# A helical minibinder against a radical SAM protein

The binder covered a mostly helical surface of a radical SAM core domain-containing protein, where a tryptophan and a short loop lay among charged side chains. The 68-residue minibinder met this surface with two helices. All structures and binding effects described here were computed, and none was measured.

Target sequence: MKKTARVIVTYNCPRHCPNCCNEHIGNVPEVKFEDLLKYDELVITGGEPMLIAPRVVEMIHRLQAQEYKGKIWLYTSFIKTARWADREVLKLVDGITYTLHYKPSQTDLRDARKLNKFVMEYRDNKITRRSDRLLIDSRCYTEEVLSIIGLYDTRTKHWSSVRPLEWKEDECPLPENEELVFYDLEKE

Starting binder: GLQYYKNMYATIFSIQDELSIELRKYFKLAHKSPNPIYEQIIKDIYAFAEFLSTILEKVEDKIEELED

Each variant was compared with the baseline, the best design up to that point. Swaps always refer to binder positions.

## Helix 2, from its middle to its end

E50L replaced a helix 2 glutamate that only grazed target P54, W84 and A85. The prediction was that it may make the binder more potent than the starting design, and it entered the baseline. Leucine settled against target P54 and W84, whose rings probably suited a nonpolar neighbor better than a carboxylate.

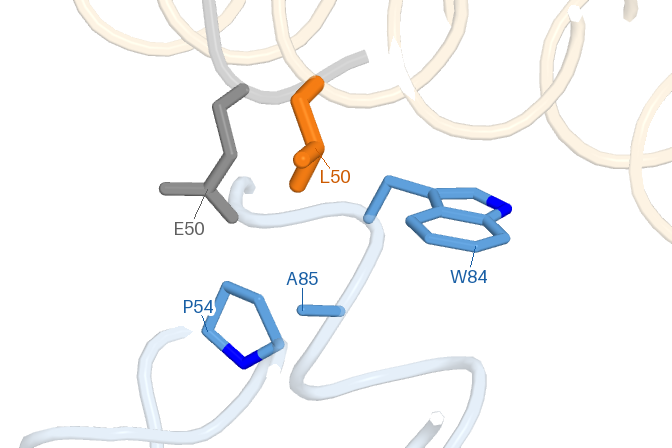
E50L beside target P54, W84 and A85, with the old side chain gray, the new one orange and target residues blue. Here and below, any dashes link polar atoms that lie close in one sampled model; the text follows the consensus of the predictions, so the two can differ.

E64D shortened a glutamate near the end of helix 2 that lay against target R110 and formed salt bridges with it and K114. This helped predicted binding and was carried forward. Aspartate kept both bridges, perhaps with less flexibility to give up on binding. Binder Y46 also gained contact with target P54, so the cause may not have been purely local.

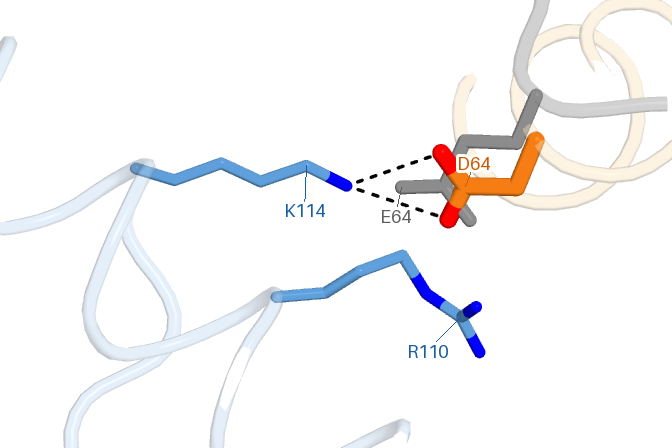
E64D with target R110 and K114.

## The early turns of helix 1

F13I removed a helix 1 aromatic ring that rested on target R87 and F118. The variant showed essentially unchanged computed binding and was not kept. Isoleucine touched R87 but not F118, suggesting that the contact between the rings was dispensable.

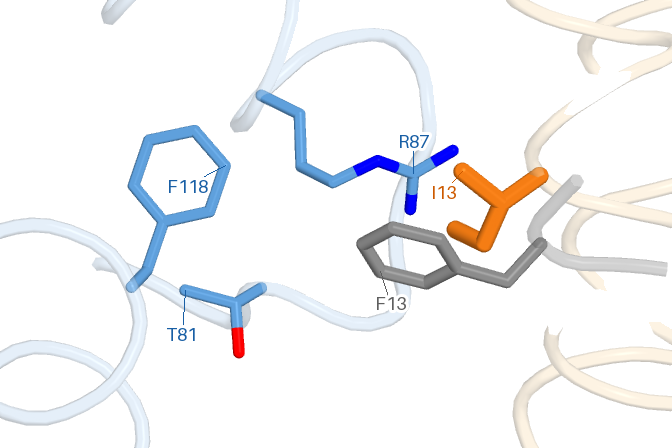
F13I near target T81, R87 and F118.

One turn along, D17Y replaced an aspartate paired with target K91. With tyrosine, the modelled binder gripped about as well, and the baseline stood. The ring merely brushed K91, so the lost salt bridge had probably contributed little.

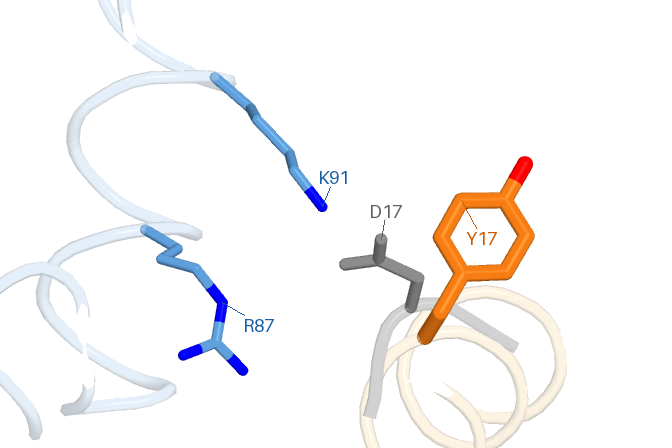
D17Y beside target R87 and K91.

## Around the target's tryptophan

L50V/D64N altered both the leucine against target P54 and W84 and the aspartate bridging target R110 and K114. The pair was predicted to make the binder less potent and was dropped. Valine kept both nonpolar partners, while asparagine lay against R110 with neither salt bridge. Lost charge was a plausible cause, but the smaller valine could also have mattered.

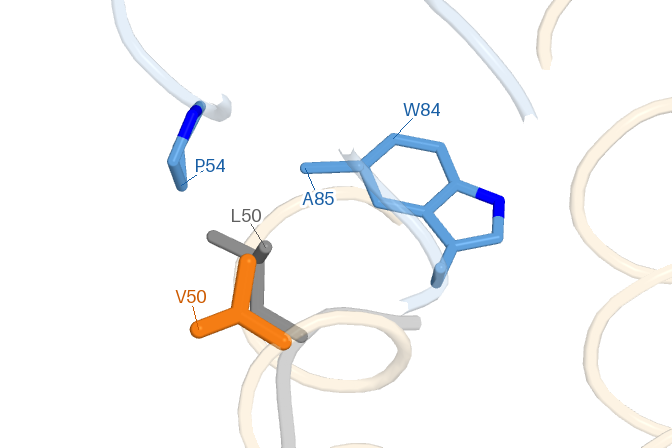
L50V with target P54, W84 and A85.

Consider L23V/Y46R, which spanned both helices. L23 had touched target H61 and W84, while Y46 had covered target P54, V57, E58 and W84 and hydrogen-bonded to the P54 backbone. The swaps made little difference to expected binding and were not retained. Valine scarcely reached its partners, and arginine kept W84 while bonding to H61. New links from binder Q16 to target W84 and binder D17 to target R87 may have offset the lost packing.

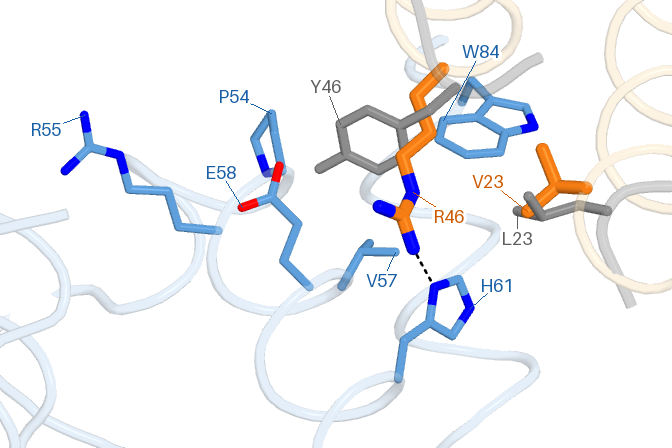
L23V/Y46R among target P54, R55, V57, E58, H61 and W84.

A49M enlarged a helix 2 alanine that sat against target W84. The variant showed reduced binding in the model, so alanine stayed. Methionine still met W84, but binder L50 no longer did, suggesting that the extra bulk disturbed its neighbor's fit.

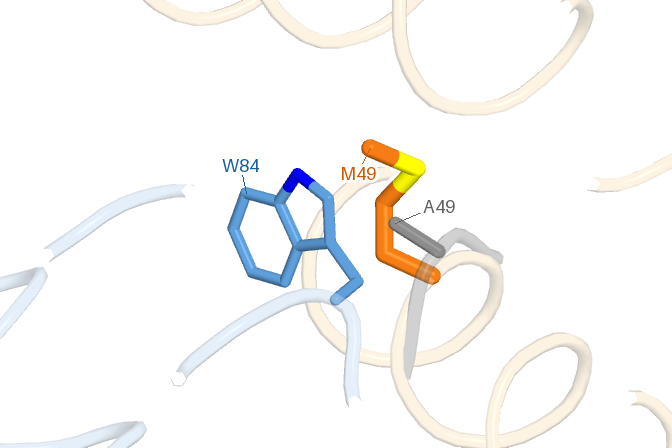
A49M against target W84.

## The rim of the interface

H31N exchanged a histidine late in helix 1 that hydrogen-bonded to target E67. With asparagine, the predicted grip was about the same, and the baseline held. The new side chain rested on target A65 instead, so the hydrogen bond appeared replaceable.

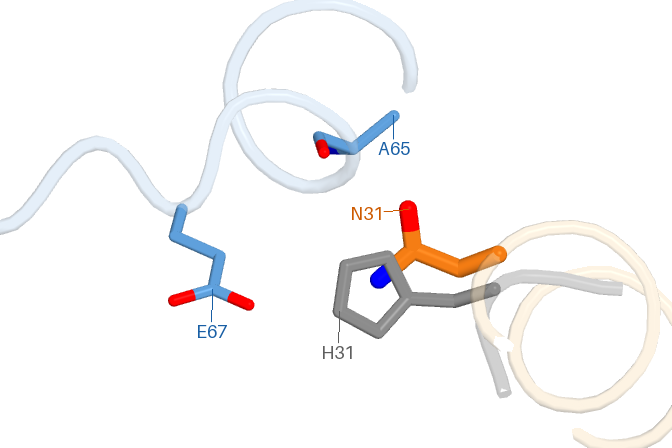
H31N near target A65 and E67.

E57F replaced a helix 2 glutamate that lay along target R83 and formed a salt bridge with it. Computation suggested a less potent binder, and the swap was discarded. Phenylalanine touched target K80, A82 and R83, but this wider contact apparently could not make up for losing an acid beside a basic loop. Binder Y46 and E60 also lost contacts.

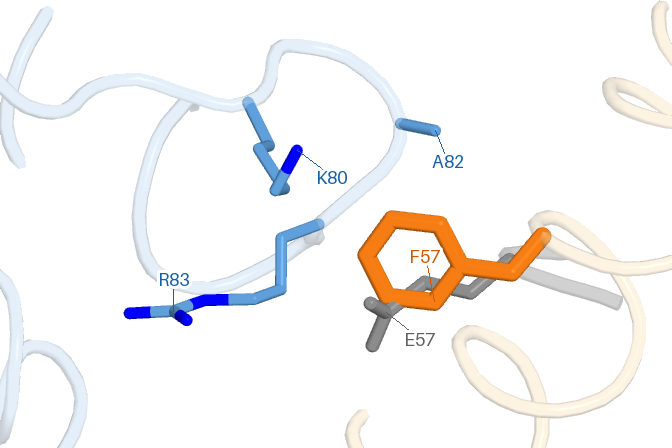
E57F beside target K80, A82 and R83.

Now take E60Q, which neutralized a helix 2 glutamate touching target A82 and forming an ion pair with target K114. It did not appreciably change computed binding and was left out. Glutamine stayed against both residues without the salt bridge, implying that this charge was not essential.

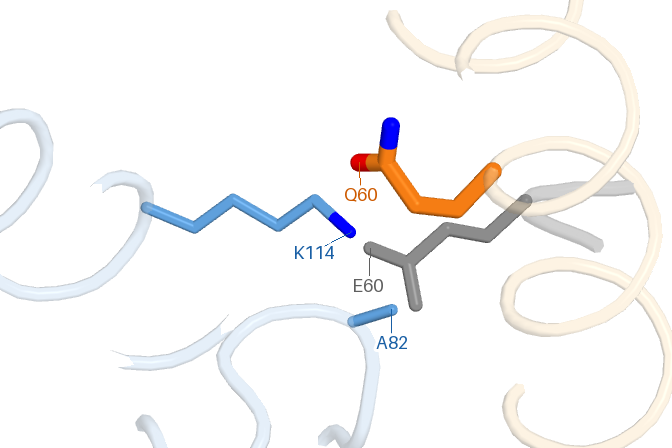
E60Q with target A82 and K114.

S33Y changed a serine in the binder's loop that had no lasting contact with the target. The variant showed similar predicted binding and was not adopted. Tyrosine found no stable partner either, which probably explained the indifference.

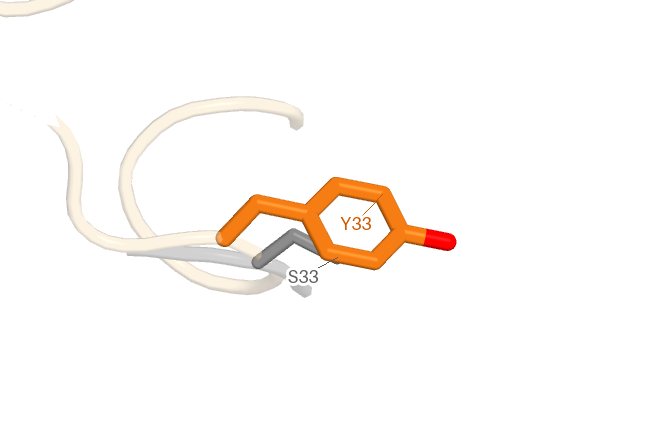
S33Y, with no target residue near enough to be drawn.

## Facing target R87

F13D put an acid in place of the ring lying on target R87 and F118. With it, the modelled binder gripped less well, so phenylalanine remained. Aspartate did form a salt bridge with R87. Since isoleucine had been tolerated, nonpolar contact with that arginine seemed more valuable than pairing with its charge.

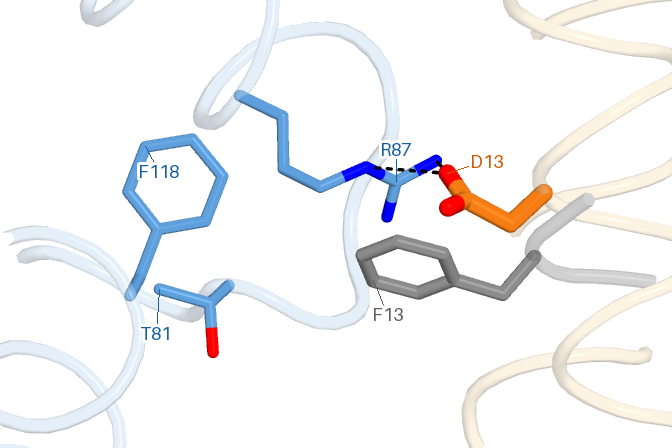
F13D near target T81, R87 and F118.

Q16L replaced a helix 1 glutamine that leaned on target W84 and hydrogen-bonded to target R87. It was predicted to lower potency and was set aside. Leucine preserved the W84 contact but could not make the hydrogen bond, the likely source of the loss.

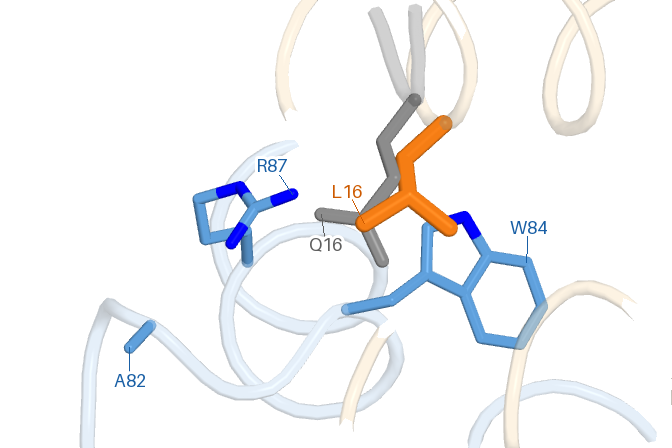
Q16L with target A82, W84 and R87.

## Helix 2 beside target R83 and W84

S53V replaced a serine that hydrogen-bonded to the backbone of target W84. It hurt predicted binding severely and was rejected. The binder could no longer be placed reliably on the target, so no new contacts could be read. Plausibly, valine both removed a needed hydroxyl and crowded a close approach to the backbone.

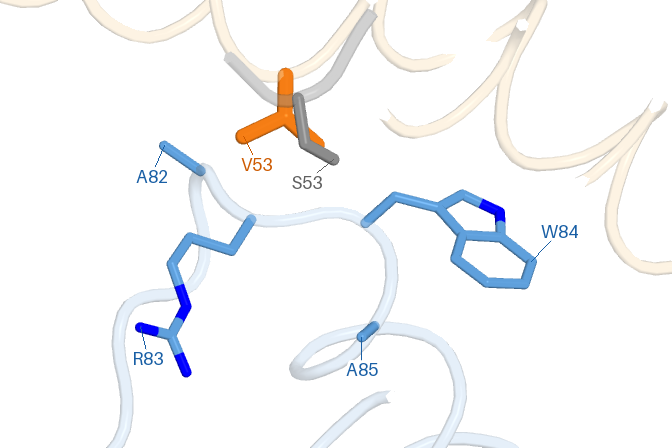
S53V with target A82, R83, W84 and A85.

A49S added a hydroxyl to the alanine against target W84. The variant showed weaker computed binding and was not kept. Serine still touched W84, so the contacts did not explain the loss. Taken with methionine, it suggested a place for something both small and nonpolar.

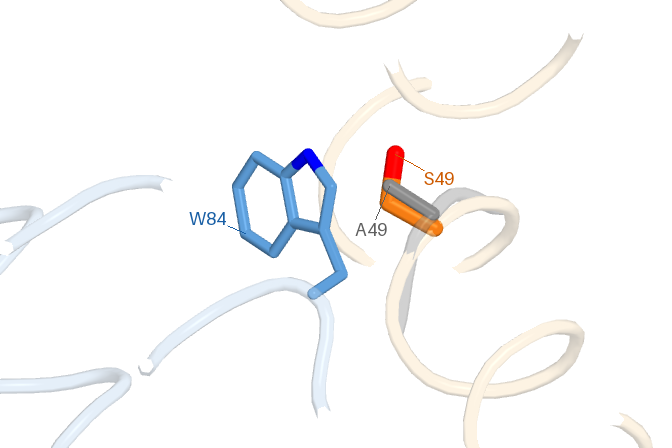
A49S against target W84.

E57D shortened the glutamate paired with target R83 while preserving its charge. With aspartate, the expected grip was far worse, and glutamate stayed. The shorter acid hardly reached R83, and binder Y46 lost its hold on target P54. Alongside E57F, this suggested that neither charge nor reach sufficed alone.

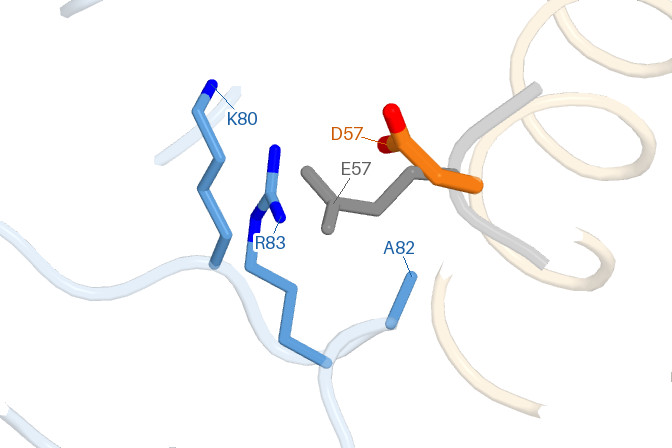
E57D beside target K80, A82 and R83.

## The flanks of the central patch

Y46I/E60D changed two helix 2 residues: the tyrosine over target P54, V57, E58 and W84, and the glutamate at target A82 and K114. The pair was predicted to render the binder more potent and became the baseline. Isoleucine retained E58 and W84, while aspartate kept A82 and the K114 salt bridge. Binder F27, H31 and E57 gained contacts with target E58, Q66 and A82, respectively, although binder R24 lost its bridge to target E88. Smaller side chains may have let the helices seat better, but neither swap was tested alone.

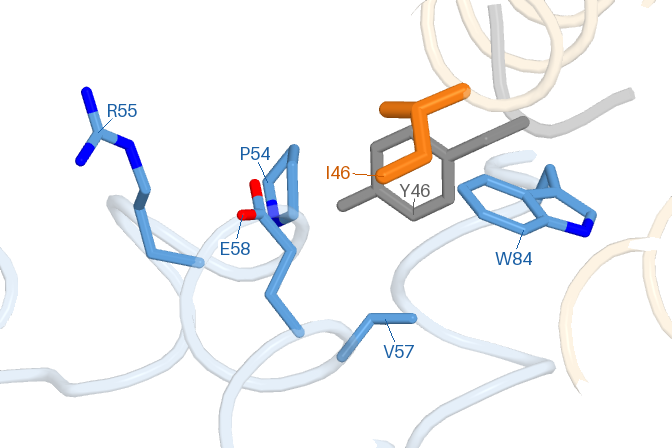
Y46I among target P54, R55, V57, E58 and W84.

Turn to F13K, which replaced the helix 1 ring that now rested only on target R87. It left modelled binding about the same and was not carried forward. Lysine lay against R87 despite bringing positive charge near target R87 and K91. Its long hydrocarbon stem probably supplied the contact that phenylalanine and isoleucine offered and aspartate lacked.

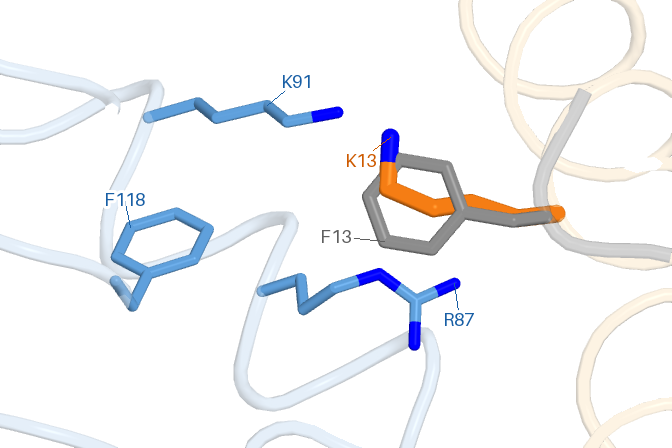
F13K near target R87, K91 and F118.

## The interface as a whole

The best design carried Y46I/L50/D60/D64 side chains from the swaps Y46I, E50L, E60D and E64D. Its predicted binding was far better than that of the start, and its interface was modelled with confidence.

Final binder: GLQYYKNMYATIFSIQDELSIELRKYFKLAHKSPNPIYEQIIKDIIAFALFLSTILEKVDDKIDELED

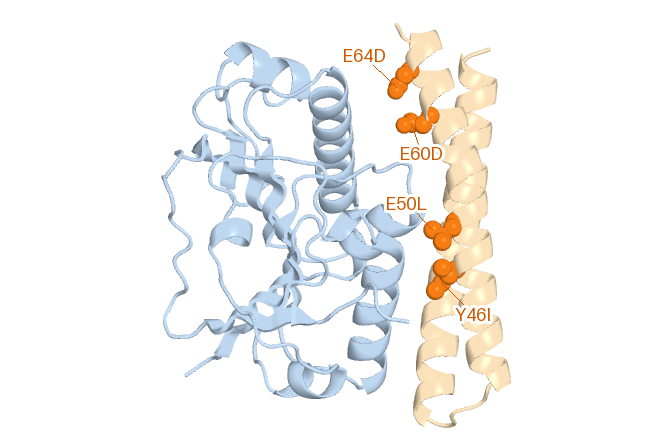
The final complex, with the target pale blue, the binder pale orange and side chains that differ from the start as orange spheres.

The predictions favored a close fit around target W84, with leucine at binder position 50 and alanine at 49, where both added bulk and a hydroxyl were costly. They also favored specific polar partners nearby: serine at 53 for the target W84 backbone, glutamine at 16 for target R87, and a glutamate at 57 long enough to reach target R83, although that contact was no longer a salt bridge in the final model.

Farther out, they favored aspartate at binder position 64 facing target R110 and K114, isoleucine at 46 together with aspartate at 60, and a side chain with substantial hydrocarbon surface at 13. Binder positions 17, 31 and 33 tolerated the swaps tried. The predictions argued against aspartate at 13, leucine at 16 and phenylalanine at 57, and most strongly against valine at 53 or aspartate at 57.